Mutations at the interface of a nanobody designed against AseR

The target is AseR, a helix-turn-helix transcriptional repressor from Alteromonadales. The site combines an acidic patch with a largely nonpolar helical surface and the tail that follows it.

Target sequence: MTSQLTPIGLFKSLSDPIRLSIVMLLIAEKELCVCEFTEALDEIQPKISRNLALLKTAGLVVNRRQGQWIYYSINTQLPSWAKTVLSETYNGNKALVAGPLAKLNLVGKNEDRPQILCCGSTK

Starting nanobody (VHH) sequence: QLQLVESGGGLVQAGGSLRLSCTASGSTSRMGWFRQGPGKEREFVAYIRVSDGATYYADSVKGRFTISRDNAKNTLYLQMNSLKSEDTAVYYCAALGALPSDDEIVWGKGTRVTVSS

Computed backbone of the complex, before any changes:
Amino acid sequence: MTSQLTPIGLFKSLSDPIRLSIVMLLIAEKELCVCEFTEALDEIQPKISRNLALLKTAGLVVNRRQGQWIYYSINTQLPSWAKTVLSETYNGNKALVAGPLAKLNLVGKNEDRPQILCCGSTK
Amino acid sequence: QLQLVESGGGLVQAGGSLRLSCTASGSTSRMGWFRQGPGKEREFVAYIRVSDGATYYADSVKGRFTISRDNAKNTLYLQMNSLKSEDTAVYYCAALGALPSDDEIVWGKGTRVTVSS
């Protein structure tokens, strides 16, 4: 059972720097895991996980499990007005995530990033 | 204006070792090594986050390669041990500058490593 997303619900979810950046990153990259967000945004995992949970509860993102990884993506069931708000926000504000995306691209763009980032740190 | 200069490439026999160096002309937040073998796309090798020293490796090099950094010399290293013929590639240093406005990866010109059997 899903609640219908309201305009106030959408804008409340997006009026946080971390949640806005998470959503903008997902528009740019289609899907990402928690470790990719922590690397891209220079934030600790508990803060990223909490904001992903808030976005999921608001209906803006969904997750899927594949093996040991949980991937997040934009909810494809969003009404068209909400999808348009998100896409236009990204198209007009790519600078918000240019640095974060460069950090991810330094690890590469293939499916190997979660394996590298989530299992790979020696510190 | 960040610039990267690699060195240390060469010819080495399988099982041997080689150390690559990369000196950055300015402050960096992230540094890494990539490689491009004959007929292949450029691929990730190793990565270091400068702020806390966290390191990450491609599965193909774990246990054989070590990335490290000398902060005083602003120099990145890649120690390559137990080299295999499939490690033959041009190795590229890559970095992201330390400023929030730094949003483009800077690449070195590359240094060639040839592993003979």

Numbering is sequential along each chain and follows no antibody scheme. All structures and binding outcomes described here are predicted, and none is measured.

In the starting model, binder Arg30, Tyr47 and Arg49 converge on target Glu39, while binder Phe34, Phe44, Tyr56, Leu96 and Ile105 cover parts of the helical surface and tail. Each candidate is made from and compared with the parent, the best design so far.

R30Y/D103T is predicted to be strongly deleterious. In the parent, Arg30 of CDR1 forms salt bridges with target Glu39 and Asp42, hydrogen-bonds to the Glu39 backbone and lies against Lys103 and Leu106. Binder Asp103, in CDR3, rests on target Ala98. The candidate cannot be placed reliably on the target. Losing the positive charge is a plausible cause, although the two mutations are not separated.

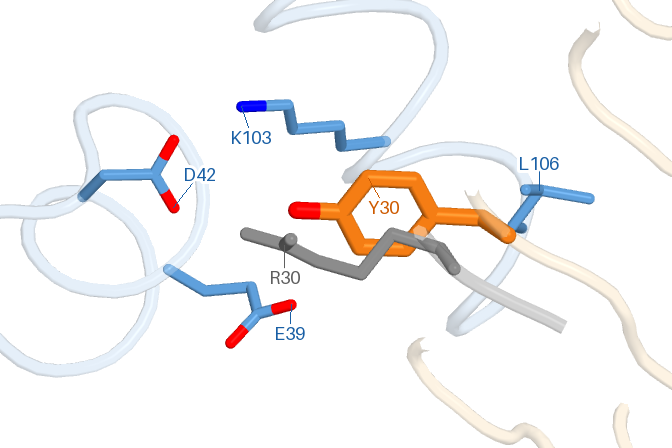
R30Y is shown with the old side chain in gray, the new one in orange, and target Glu39, Asp42, Lys103 and Leu106 in blue. Throughout, dashed lines are the polar contacts of just the one model drawn; the description keeps to bonds found in a majority of the models.

Y47H/D102E outperforms the parent in silico. At the edge of CDR2, His47 keeps the tyrosine's hydrogen bond to target Glu39 and its contacts with Leu106 and Val107, but no longer presses against Glu39. Binder Asp102 only grazes target Gly99, and Glu102 has no persistent partner. Elsewhere, binder Phe44 gains target Leu106 and Gly108, and binder Ile105 gains target Ala102. The smaller ring may let the surfaces settle closer together. Both mutations are carried forward.

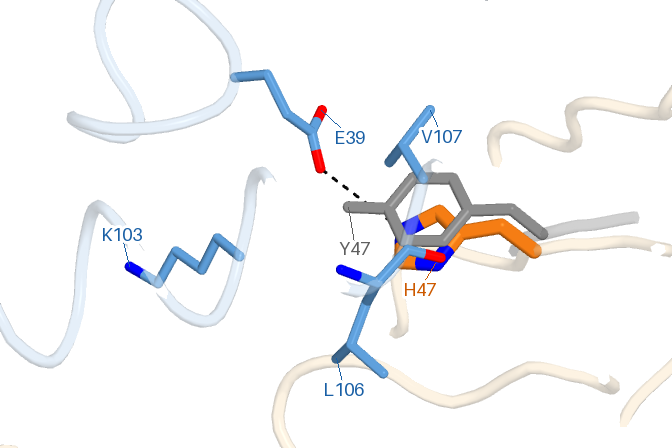
Y47H is shown with target Glu39, Lys103, Leu106 and Val107.

With R30K/D103T, predicted binding is greatly reduced. Lys30 preserves the salt bridges to target Glu39 and Asp42 but loses the backbone hydrogen bond and the Leu106 contact. Thr103 touches target Gly99 as well as Ala98, while binder Phe44 gives up Leu106 and Gly108. Charge alone may not replace arginine's broad, flat guanidinium group, though the threonine could also contribute.

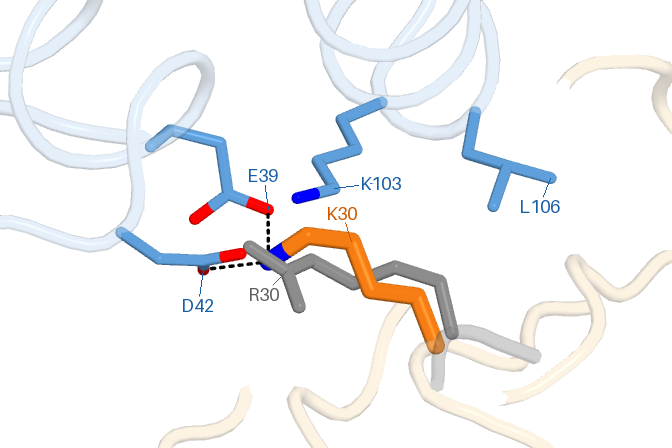
R30K is shown with target Glu39, Asp42, Lys103 and Leu106.

H47L/I105S underperforms severely in silico, and no dependable binding geometry emerges. Leucine cannot reproduce the hydrogen bond from His47 to target Glu39. Serine is small and polar, a poor substitute for the CDR3 isoleucine that covers target Ala102, Asn105 and Leu106. Either loss could account for the result.

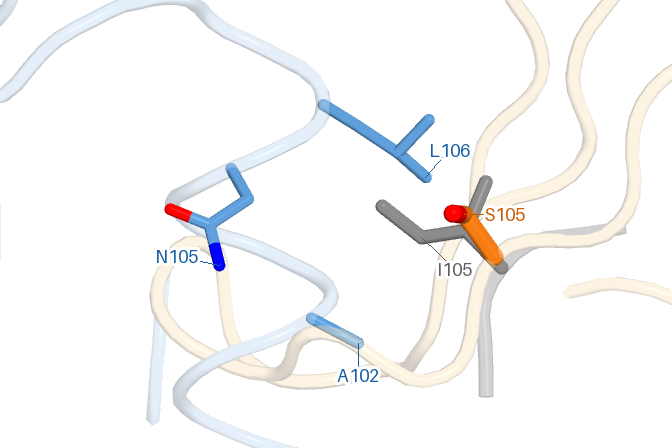
I105S is overlaid on the parent's pose beside target Ala102, Asn105 and Leu106.

Y56W/L96F is predicted to be highly deleterious. In the parent, Tyr56, just past CDR2, lies against target Ile116 and Leu117, and Leu96 of CDR3 meets target Ala102 and Lys103. Both replacements are bulkier, and the candidate's position on the target is uncertain, which may mean that at least one site lacks room.

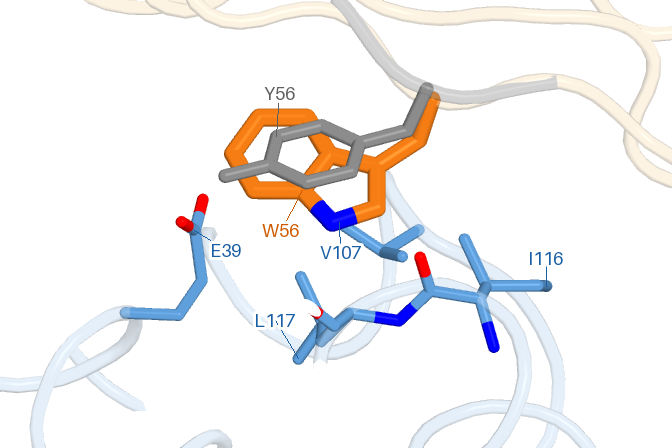
Y56W is overlaid on the parent's pose beside target Glu39, Val107, Ile116 and Leu117.

R30N/L96W sharply reduces predicted binding and yields no reliable complex. Asparagine is neutral and short, so it cannot form the salt bridges to target Glu39 and Asp42. Tryptophan may also crowd the target helix at Ala102 and Lys103, where leucine fits.

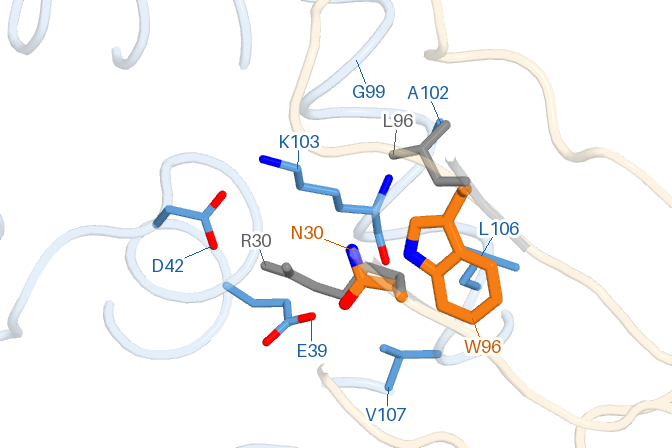
R30N/L96W is overlaid on the parent's pose near target Glu39, Asp42, Ala102 and Lys103.

R30H/H47Y underperforms by a wide margin in silico. His30 retains only the contact with target Lys103, consistent with a shorter, mostly uncharged side chain failing to engage the acidic patch. Tyr47 keeps the hydrogen bond to target Glu39 and again presses against that residue. Binder Leu96 gains target Leu106, while binder Phe44 loses Gly108.

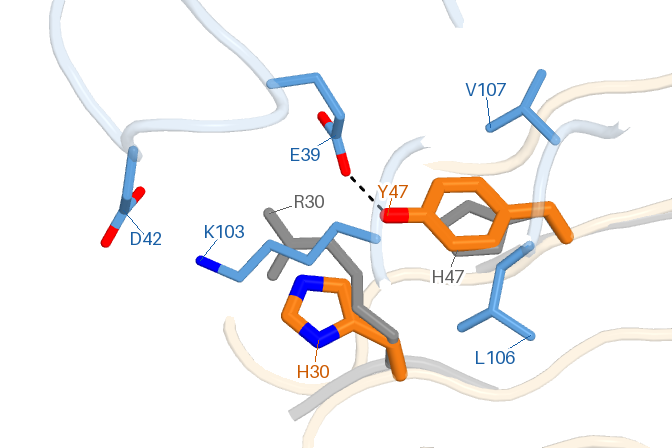
R30H/H47Y is shown with target Glu39, Asp42, Lys103, Leu106 and Val107.

For S29E/R30A, the predicted effect is strongly deleterious. Ser29 in CDR1 has no lasting target contact, whereas Glu29 forms a salt bridge with target Lys103. Ala30 removes arginine's like-charge approach to that lysine, but abandons Glu39 and Asp42 and only brushes Leu106. A better charge match with the lysine apparently does not make up for leaving the acidic patch.

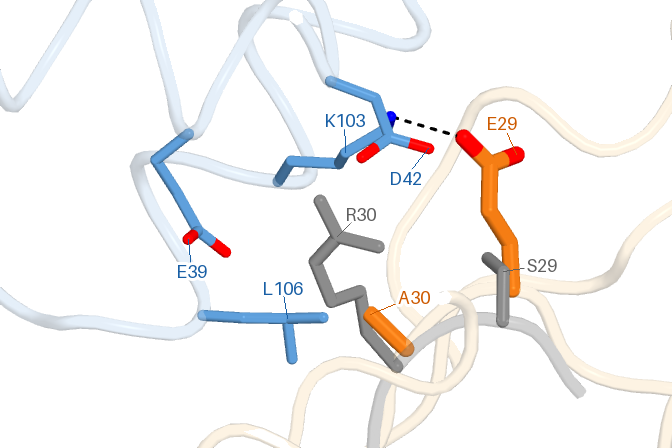
S29E/R30A is shown with target Glu39, Asp42, Lys103 and Leu106.

With R30E/L96H, predicted binding is much reduced, and the binder's placement is unresolved. Glu30 would bring a negative charge to target Glu39 and Asp42, probably turning attraction into repulsion. His96 would put a polar ring where leucine makes nonpolar contact with target Ala102 and Lys103.

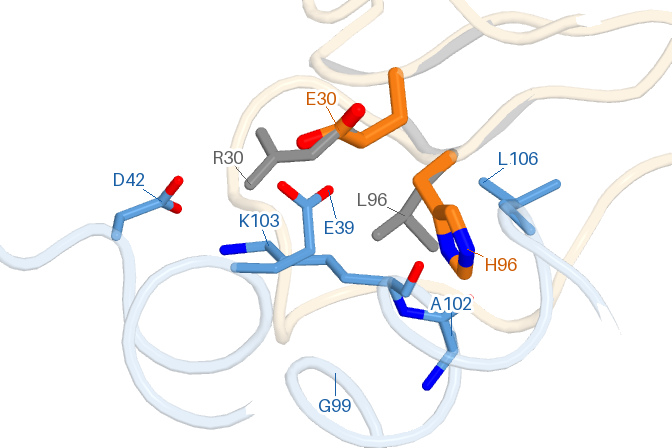
R30E/L96H is overlaid on the parent's pose near target Glu39, Asp42, Ala102 and Lys103.

R30Y/L96N greatly underperforms the parent in silico. No trustworthy pose is available, so any explanation rests on the parent's contacts. Tyrosine offers no positive charge to the acidic patch, and asparagine, though close to leucine in size, is probably too polar for the surface around target Ala102.

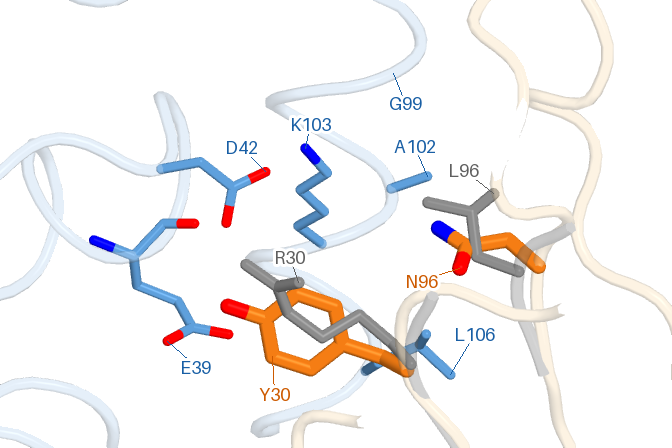
R30Y/L96N is overlaid on the parent's pose near target Glu39, Asp42, Ala102 and Lys103.

R49H/D103V is predicted to be beneficial. In CDR2, His49 replaces arginine's salt bridge to target Glu39 with a hydrogen bond and close packing. Val103 covers target Gly99 in addition to Ala98, and a nonpolar side chain plausibly suits these small, uncharged residues better than a carboxylate does. The gain comes even though binder Arg30 loses its hydrogen bond to the Glu39 backbone and binder Phe44 loses target Gly108. Neither mutation can be credited alone, and both enter the new parent.

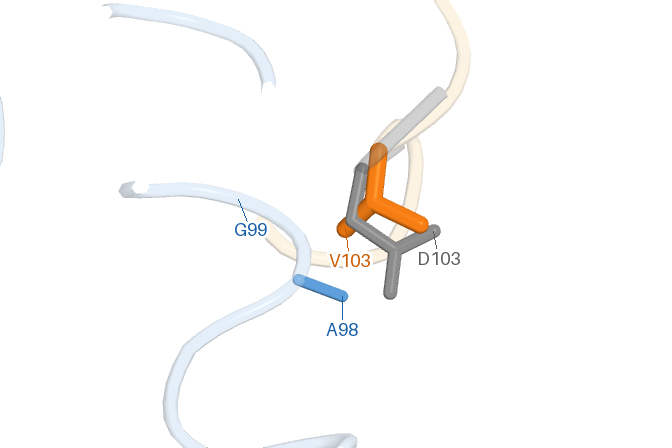
D103V is shown with target Ala98 and Gly99.

R30E/V103E is predicted to be severely deleterious, leaving no well-defined complex. Glu30 would again face the carboxylates of target Glu39 and Asp42, making repulsion a likely factor. Glu103 would also return a charge to the surface at target Ala98 and Gly99.

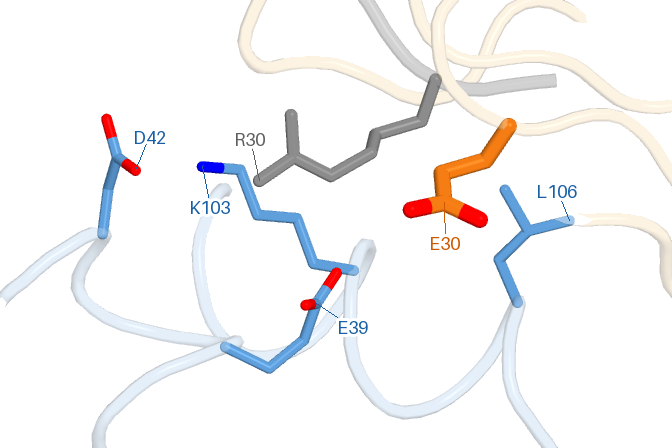
R30E is shown with target Glu39, Asp42, Lys103 and Leu106.

H47Y/H49R, which restores two starting residues, greatly reduces predicted binding. Tyr47 hydrogen-bonds to target Glu39 and leans on it, Arg49 recovers its salt bridge, and binder Arg30 regains its bond to the Glu39 backbone. Binder Phe44, however, loses target Leu106. These contacts do not readily explain so large a drop, but the comparison indicates that one or both histidines matter in this parent.

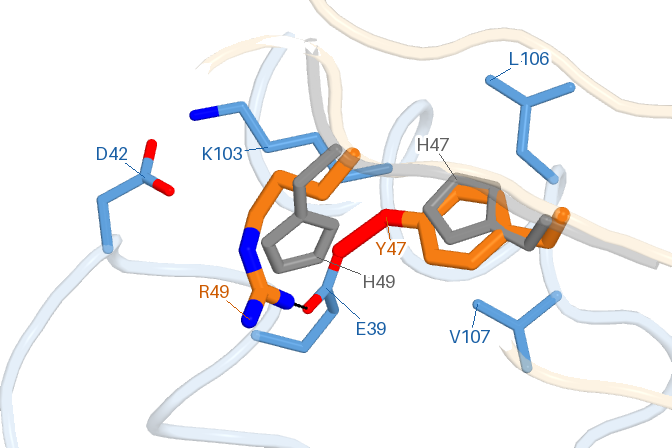
H47Y/H49R is shown with target Glu39, Asp42, Lys103, Leu106 and Val107.

R30K/H47Y underperforms heavily in silico. Lys30 holds the salt bridges to target Glu39 and Asp42 but no longer reaches Leu106, and Tyr47 adds packing against Glu39 to the histidine's contacts. Binder Phe44 also loses Leu106, although binder Leu96 gains it. An altered fit around this target leucine may be responsible.

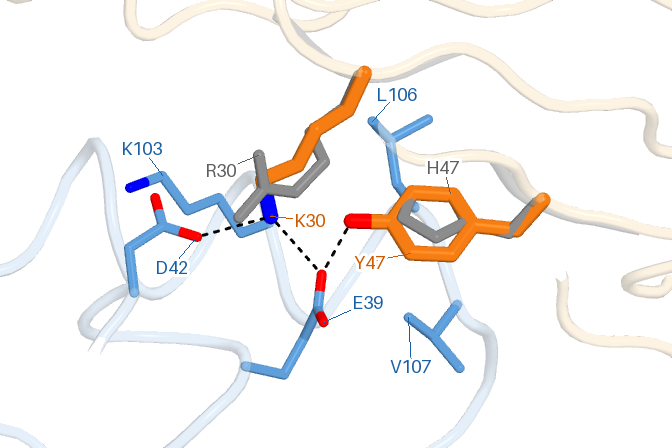
R30K/H47Y is shown with target Glu39, Asp42, Lys103, Leu106 and Val107.

With H47Y/V103G, predicted binding is steeply reduced. Lacking a side chain, Gly103 only skims target Ala98, Gly99 and Ala102. Tyr47 again bears on target Glu39, and binder Arg30 and Phe44 both lose target Leu106 as Leu96 gains it. Every return to tyrosine coincides with a lost Phe44 contact, suggesting that the larger ring shifts the neighboring packing.

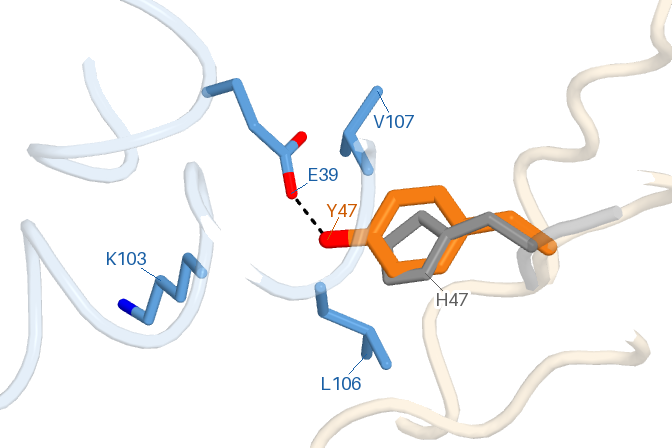
H47Y is shown with target Glu39, Lys103, Leu106 and Val107.

V103L/I105E is predicted to be strongly deleterious. Although larger than valine, Leu103 makes only glancing contact with target Ala95, Ala98, Gly99 and Ala102. Glu105 keeps target Leu106 but loses Ala102 and Asn105. CDR3 appears to sit less closely on the helix, whether because of the new charge, the longer leucine or both.

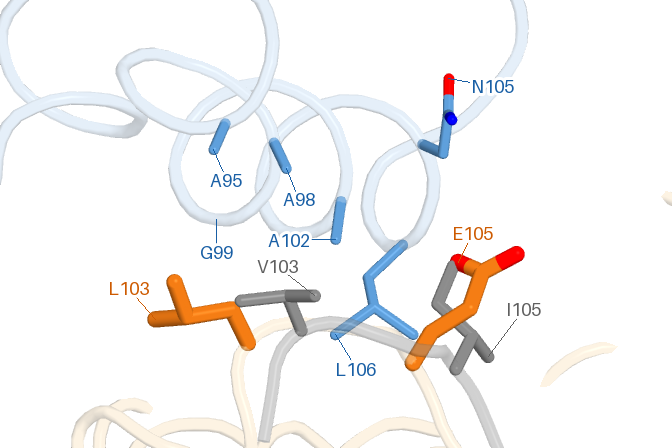
V103L/I105E is shown with target Ala95, Ala98, Gly99, Ala102, Asn105 and Leu106.

The best design overall is Y47H/R49H/D102E/D103V, which far outperforms the starting nanobody in silico and has a confidently predicted interface.

Final sequence: QLQLVESGGGLVQAGGSLRLSCTASGSTSRMGWFRQGPGKEREFVAHIHVSDGATYYADSVKGRFTISRDNAKNTLYLQMNSLKSEDTAVYYCAALGALPSEVEIVWGKGTRVTVSS

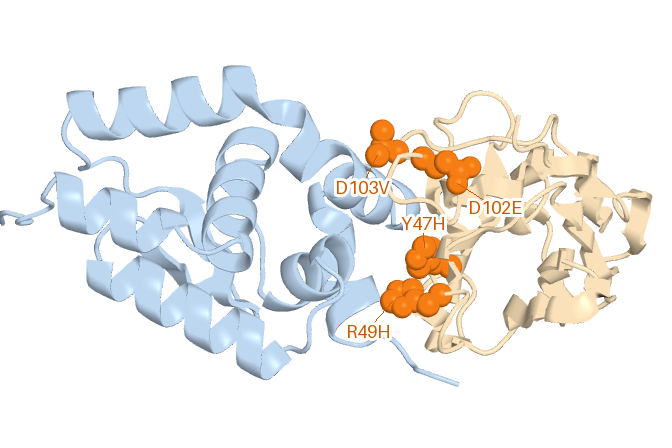
The final complex is shown with the target in pale blue, the binder in pale orange and the side chains that differ from the start as orange spheres.

At the acidic patch, the predictions favor arginine at binder position 30, where it pairs with target Glu39 and Asp42 while lying against Lys103 and Leu106. They also favor histidines at positions 47 and 49 as compact hydrogen-bonding partners for Glu39. Along the target helix, they favor aliphatic binder side chains: Leu96 over Ala102 and Lys103, Val103 over Ala98 and Gly99, and Ile105 over Ala102, Asn105 and Leu106. Binder Tyr56 covers target Ile116, Leu117 and Gly120. Binder Phe34 and Phe44 add aromatic contact with target Leu106, and binder Glu41 pairs with target Lys109, but these three positions are never varied.

The predictions disfavor replacing Arg30, even with lysine, and placing tyrosine or leucine at position 47. They also argue against aromatic or polar residues at 96, polar or charged residues at 105, tryptophan at 56, and exchanging Val103 for glycine, leucine or glutamate. Because every candidate carries two mutations, each single-position preference is an inference, best supported where it recurs with different partners, as at positions 30 and 47.